Scientist: What part of the target does the binder cover?

Colleague: It covers neighbouring helices and their adjoining loops on a bacterial heavy-metal-associated domain-containing protein. The binder, a 94-residue minibinder, lays its second and third helices across this patch. Every structure and every effect we discuss is computed by prediction rather than measured.

Scientist: The target sequence is: MEKRIRIRGMSCQHCVAAVRKALEGLKGLSRVQVDLEKGEASFDLGEGGSMDQVRRAVGEAGYQVET

The starting binder is: SKYEELFSAMREEQEVLDKLLRLVRRAGGRASEELQDKAADWRAFARHQLREREEKRERGEEVSDSAFNFIMELIREAIEEIRELIEEAEEVLQ

Here is the predicted structure of the unmutated complex.
Amino acid sequence: MEKRIRIRGMSCQHCVAAVRKALEGLKGLSRVQVDLEKGEASFDLGEGGSMDQVRRAVGEAGYQVET
Amino acid sequence: SKYEELFSAMREEQEVLDKLLRLVRRAGGRASEELQDKAADWRAFARHQLREREEKRERGEEVSDSAFNFIMELIREAIEEIRELIEEAEEVLQ
Repeated sequence: MEKRIRIRGMSCQHCVAAVRKALEGLKGLSRVQVDLEKGEASFDLGEGGSMDQVRRAVGEAGYQVET
Repeated sequence: SKYEELFSAMREEQEVLDKLLRLVRRAGGRASEELQDKAADWRAFARHQLREREEKRERGEEVSDSAFNFIMELIREAIEEIRELIEEAEEVLQ
């Protein structure tokens, strides 16, 4: 199922890379894309993935998912 | 502790970043706009990450093994890239 989230705190390409790497490390996520200008990430959420894991991984990378 | 190791690695990152920033300042207009932008981007990223880790420690948040390994890899990659930019800046000054 395709998901799109807004992420606060991304201000440079290194921020984007950190978020993308964090999300790519999660089970159940595929087709991860991170857009610096929009402050958004998109991905397919499948079996074994959850939005709680996504929020936690983004937080561990140093950023925050907006609600 | 994991925080002590993280902060130790971030101090190493800051040392190489400080060297890069000094070289870029010395080069002035001889440093390409791209080199100057890359140095500024690494500075902003490092400051953000340090601030976030300090705040998490102050809140008493623990660092999982997976988070620790992830963050350490980010730091090591940053150090490597900053060192490449140092070489570029030194060439401009030579």

What does swapping R to D at position 53, in the binder's second helix, do?

Colleague: The mutant is predicted to bind far worse. Binder R53 hydrogen-bonds to the backbone of target E60 and A61, at the end of a helix, where exposed carbonyls suit a positive donor. Aspartate is short and negative, and finds no lasting contact.

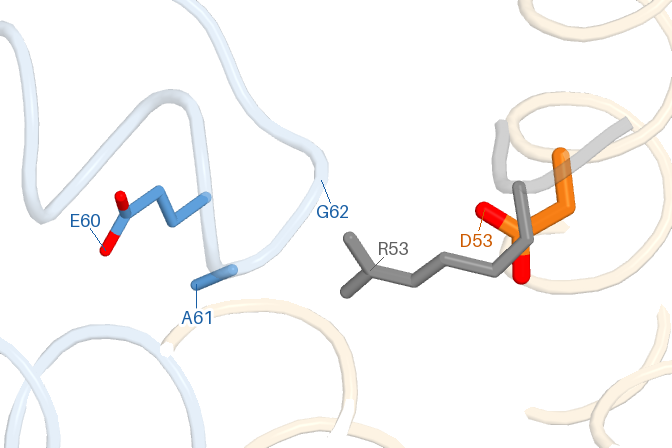
R to D at binder position 53 near target E60, A61 and G62, with the old side chain gray, the new one orange and target residues blue. These views use one predicted model apiece and draw its polar contacts as dashes; the text counts only contacts that most of the models share.

Scientist: And R to L at position 53?

Colleague: Again, predicted binding is much worse. Leucine also loses hold of the target, and binder K56 loses its bond to the backbone of target G59. Since a neutral replacement suffers too, the missing arginine bonds probably matter beyond any charge repulsion.

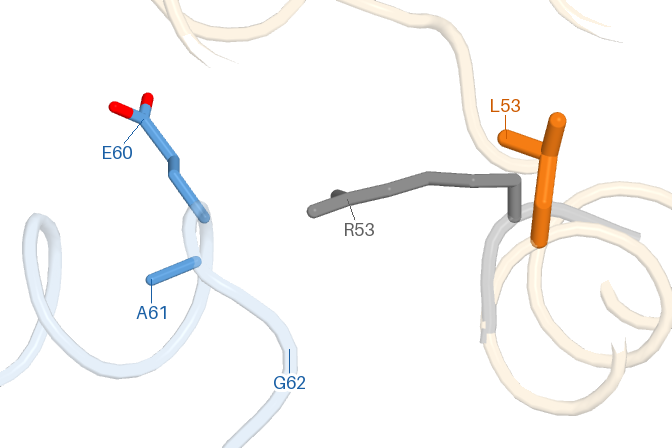
R to L at binder position 53, with target E60, A61 and G62.

Scientist: What about W to Y at position 42, earlier in that helix?

Colleague: That is predicted to bind worse. Binder W42 rests against target H14. Tyrosine keeps that contact and adds a hydrogen bond, while binder F45 leaves target A18. The broader tryptophan ring may be worth more than the added bond.

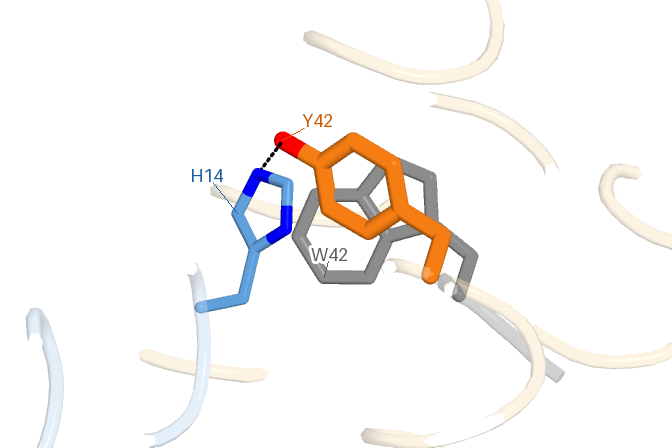
W to Y at binder position 42, with target H14.

Scientist: How does K to R at position 56 fare?

Colleague: It is predicted to bind better, and becomes the working design. Like lysine, arginine bonds to the backbone of target G59. Elsewhere, binder H48 meets target G9, binder S64 bonds to target E60, and binder E73 forms a salt bridge with target K21, though F45 leaves A18. Arginine's broad charged tip may seat the binder more favorably at this helix end.

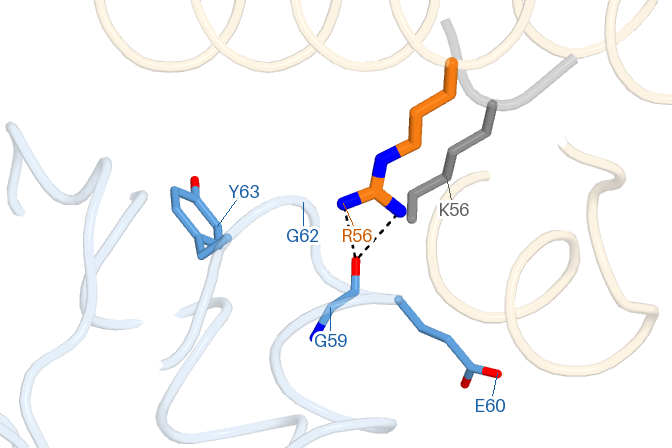
K to R at binder position 56, with target G59, E60, G62 and Y63.

Scientist: What happens with A to D at position 67, in the third helix?

Colleague: The prediction is for far worse binding. Binder A67 sits against target E60, so aspartate brings like charges together. Binder S64 loses its bond to E60, and binder R53 its bond to target A61. Repulsion and extra bulk could both contribute.

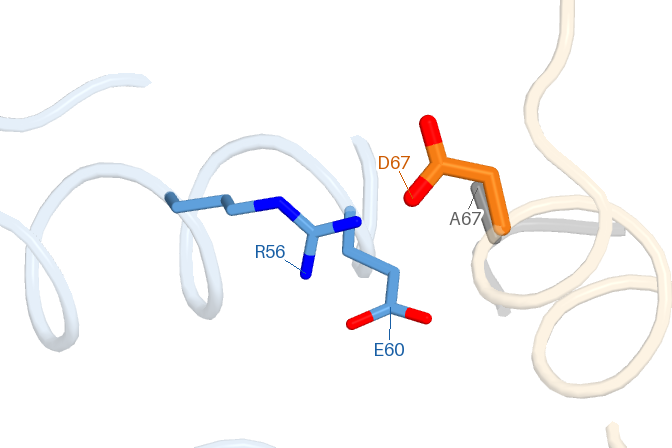
A to D at binder position 67, with the target's R56 and E60.

Scientist: And K to L at position 38, in the second helix?

Colleague: This mutant is predicted to bind better, so the working design now carries L38 along with R56. Both lysine and leucine only graze target H14, and the contacts don't explain the gain. Leucine might steady the helix or help by removing a positive charge, but that is conjecture.

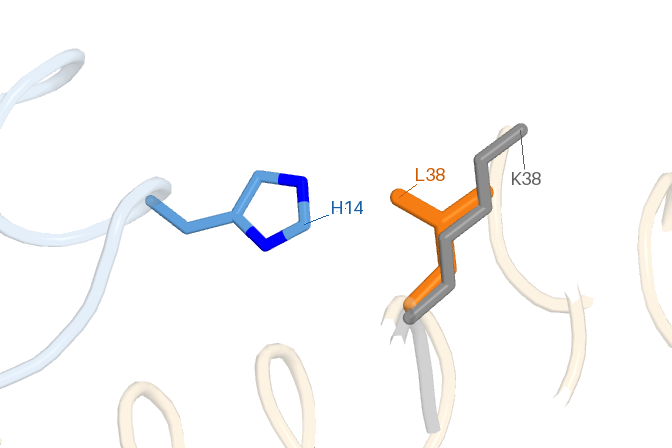
K to L at binder position 38, with target H14.

Scientist: What does W to S at position 42 give?

Colleague: Worse predicted binding. Serine hardly reaches target H14, which tryptophan lay against. Binder E81 picks up a bond to H14, but binder S64 and S66 let go of target E60. Together with the tyrosine mutant, this suggests H14 suits a large ring as its partner.

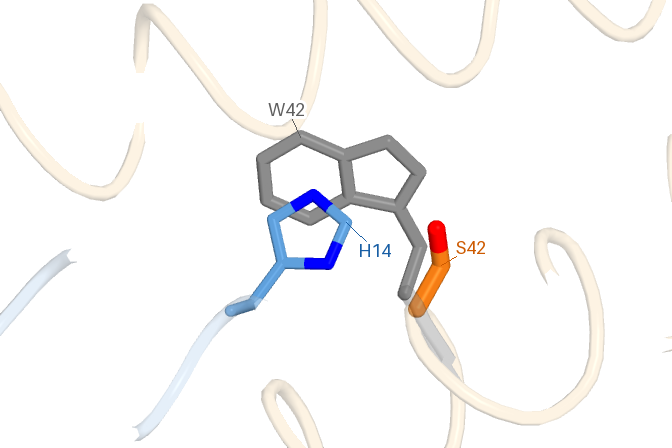
W to S at binder position 42, with target H14.

Scientist: How about A to F at position 67?

Colleague: It is predicted to bind much worse. Phenylalanine still touches target E60, but the same bonds from binder R53 and S64 vanish as with aspartate. A charged and an uncharged replacement doing similar damage suggests there is room only for something small.

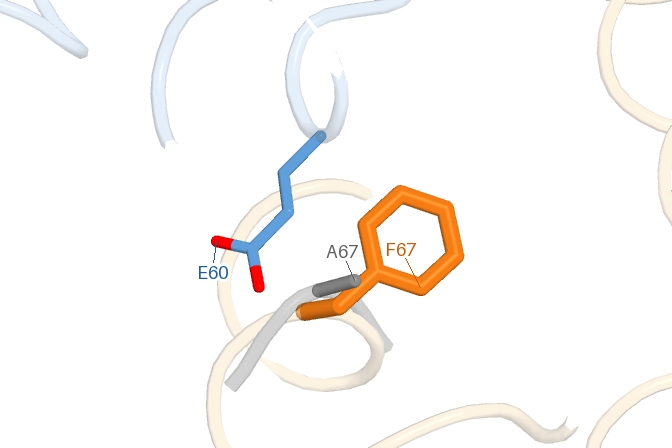
A to F at binder position 67, with target E60.

Scientist: What comes of D to E at position 41, in the second helix?

Colleague: Predicted binding gets far worse. In the working design, binder D41 nestles against target C12, Q13 and H14, hydrogen-bonding to the backbone of Q13 and H14 and to the H14 side chain. This is the start of a helix, where free backbone NH groups welcome a carboxylate. Glutamate keeps only the C12 contact, presumably because its extra carbon misplaces the charge.

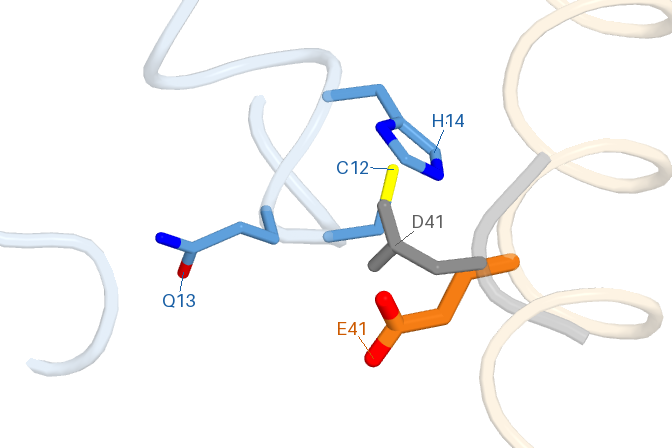
D to E at binder position 41, with target C12, Q13 and H14.

Scientist: And Q to W at position 49, midway along that helix?

Colleague: The mutant is predicted to bind far worse. Binder Q49 hydrogen-bonds to the backbone of target A61 and to target Y63. Tryptophan merely leans on A61, and binder R53 loses its own bond there. Binder A44 and H48 also lose contacts, so the bulky ring probably disturbs the helix's fit.

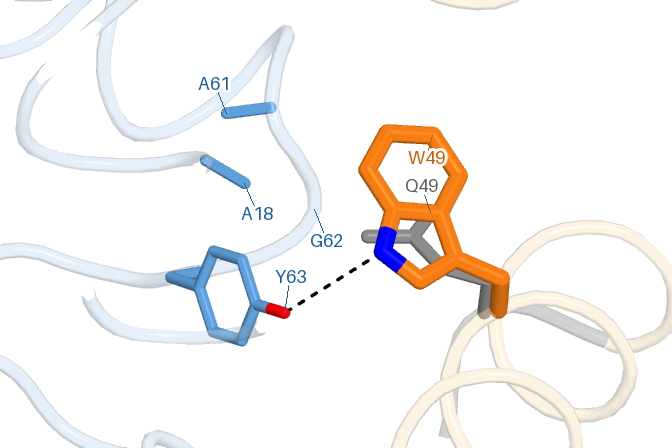
Q to W at binder position 49, with target A18, A61, G62 and Y63.

Scientist: What is the effect of E to A at position 52, a turn further on?

Colleague: It too is predicted to bind much worse. Alanine touches target G62 just as glutamate does, so the local contact doesn't account for so large a drop. Binder S64 and S66 lose their bonds to target E60, hinting that E52 helps organize this end of the binder.

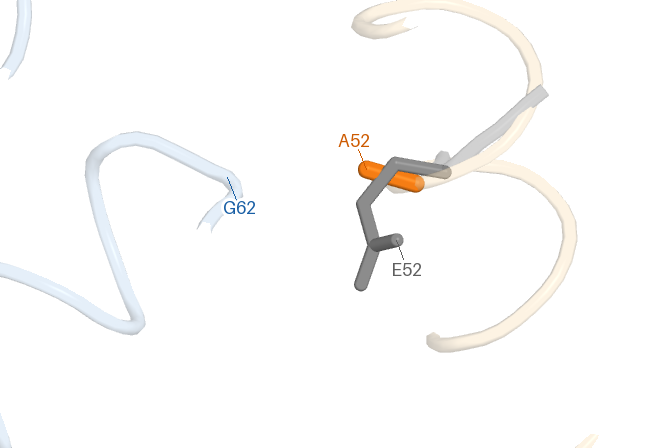
E to A at binder position 52, with target G62.

Scientist: What about Q to E at position 49?

Colleague: Worse binding is predicted. Glutamate has nearly glutamine's shape, yet keeps no stable contact with target A61 or Y63. The likely reason is that it lacks the amide NH₂ needed to donate a hydrogen bond to a backbone carbonyl.

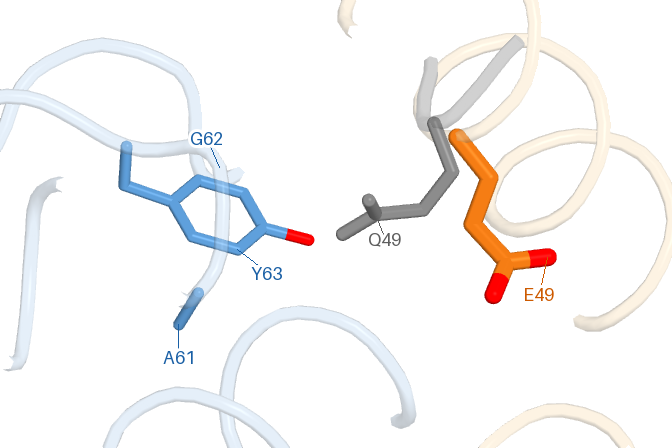
Q to E at binder position 49, with target A61, G62 and Y63.

Scientist: And its neighbour, H to R at position 48?

Colleague: That mutant is predicted to bind worse. Binder H48 lies against target G9 and Y63 and bonds to the backbone of target G62. Arginine keeps the G62 and Y63 contacts and bonds to the G9 backbone, while binder A44 leaves target C12. The contacts give no clear cause, though a compact ring may fit better between these loops.

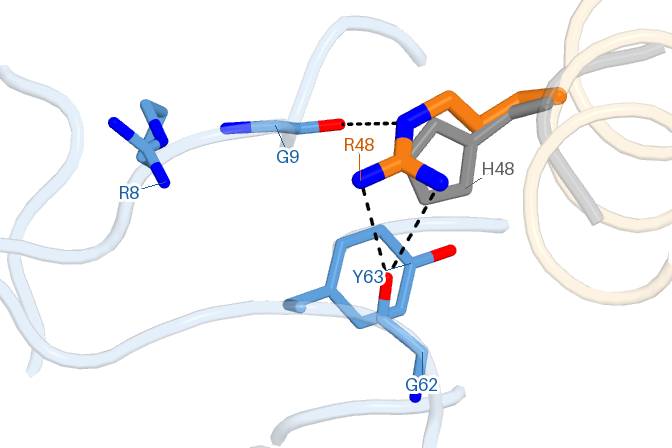
H to R at binder position 48, with target R8, G9, G62 and Y63.

Scientist: How does F to W at position 70, in the third helix, turn out?

Colleague: Predicted binding is worse. Binder F70 fits against target K21, A22 and A61, spanning both helices. Tryptophan keeps those contacts and also reaches target E60, but binder D41 loses its backbone bonds to target Q13 and H14. The larger ring seems to shift the binder at the expense of that distant anchor.

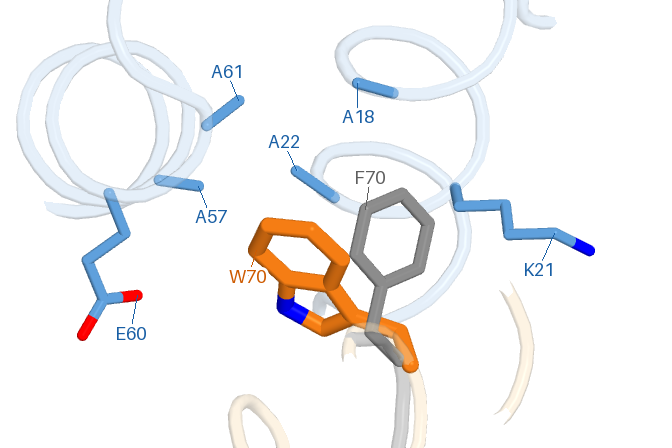
F to W at binder position 70, the old binder laid onto the new pose, with target A18, K21, A22, A57, E60 and A61.

Scientist: What does Q to S at position 49 do?

Colleague: It is predicted to bind worse. Serine holds neither target A61 nor Y63, and binder R53 loses its A61 bond as well. Serine can donate a hydrogen bond but is probably too short, so this site seems to need glutamine's reach as well as its chemistry.

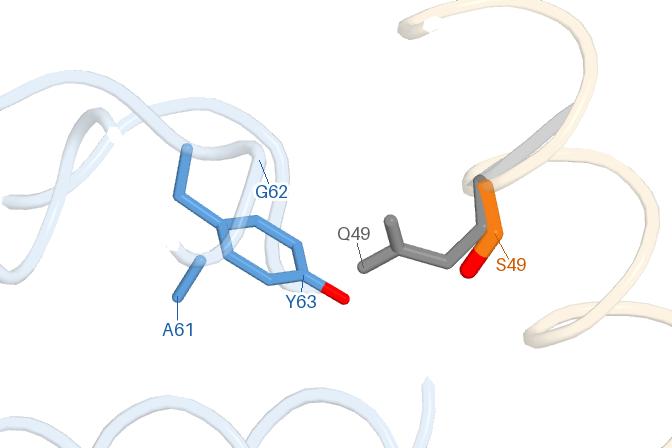
Q to S at binder position 49, with target A61, G62 and Y63.

Scientist: And D to N at position 41?

Colleague: The prediction is far worse binding. Asparagine touches only target C12, losing the bonds to Q13 and H14, and binder A44 and F45 come away from C12. Glutamate kept the charge and asparagine keeps the length, so the site appears to need both.

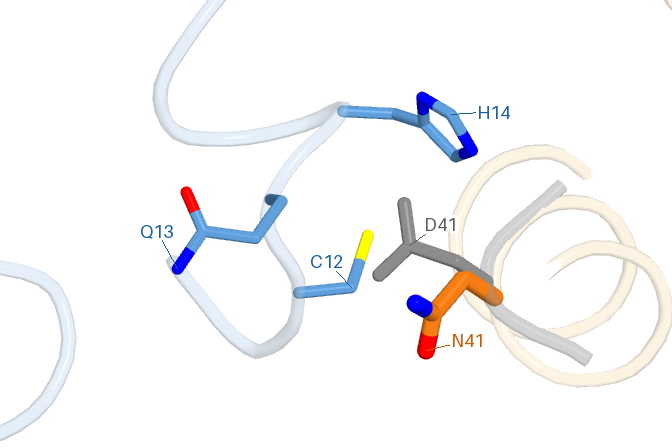
D to N at binder position 41, with target C12, Q13 and H14.

Scientist: Which design comes out best overall?

Colleague: The one with K to R at position 56 and K to L at position 38. It is predicted to bind far better than the start, with a confidently modelled interface.

Its sequence is: SKYEELFSAMREEQEVLDKLLRLVRRAGGRASEELQDLAADWRAFARHQLREREERRERGEEVSDSAFNFIMELIREAIEEIRELIEEAEEVLQ

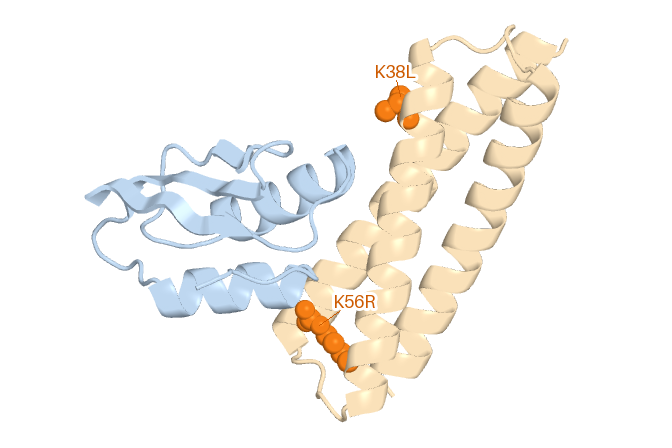
The final complex, with the target pale blue, the binder pale orange and the changed side chains, L38 and R56, as orange spheres.

Scientist: So what does this target want from a binder?

Colleague: The predictions favor satisfying the exposed backbone at its helix ends. Where one helix starts, at target Q13 and H14, they favor a short carboxylate, binder D41. Where the other ends, at target G59 to G62, they favor the donors H48, Q49, R53 and R56 on the binder.

Around these anchors, they favor tryptophan at binder position 42 against target H14, phenylalanine at 70 across both helices, and a small alanine at 67 beside target E60. Binder L38 and E52 are also favored, for less clear reasons. Binder F45 and L74 add hydrophobic contact, and E73 and E77 pair with target K21, though no swap tests them.

They argue against bulk or negative charge at 67, removing the donors at 49 and 53, and changing length or charge at 41. An extra contact is no reason to expect a gain, especially if it loosens a backbone anchor.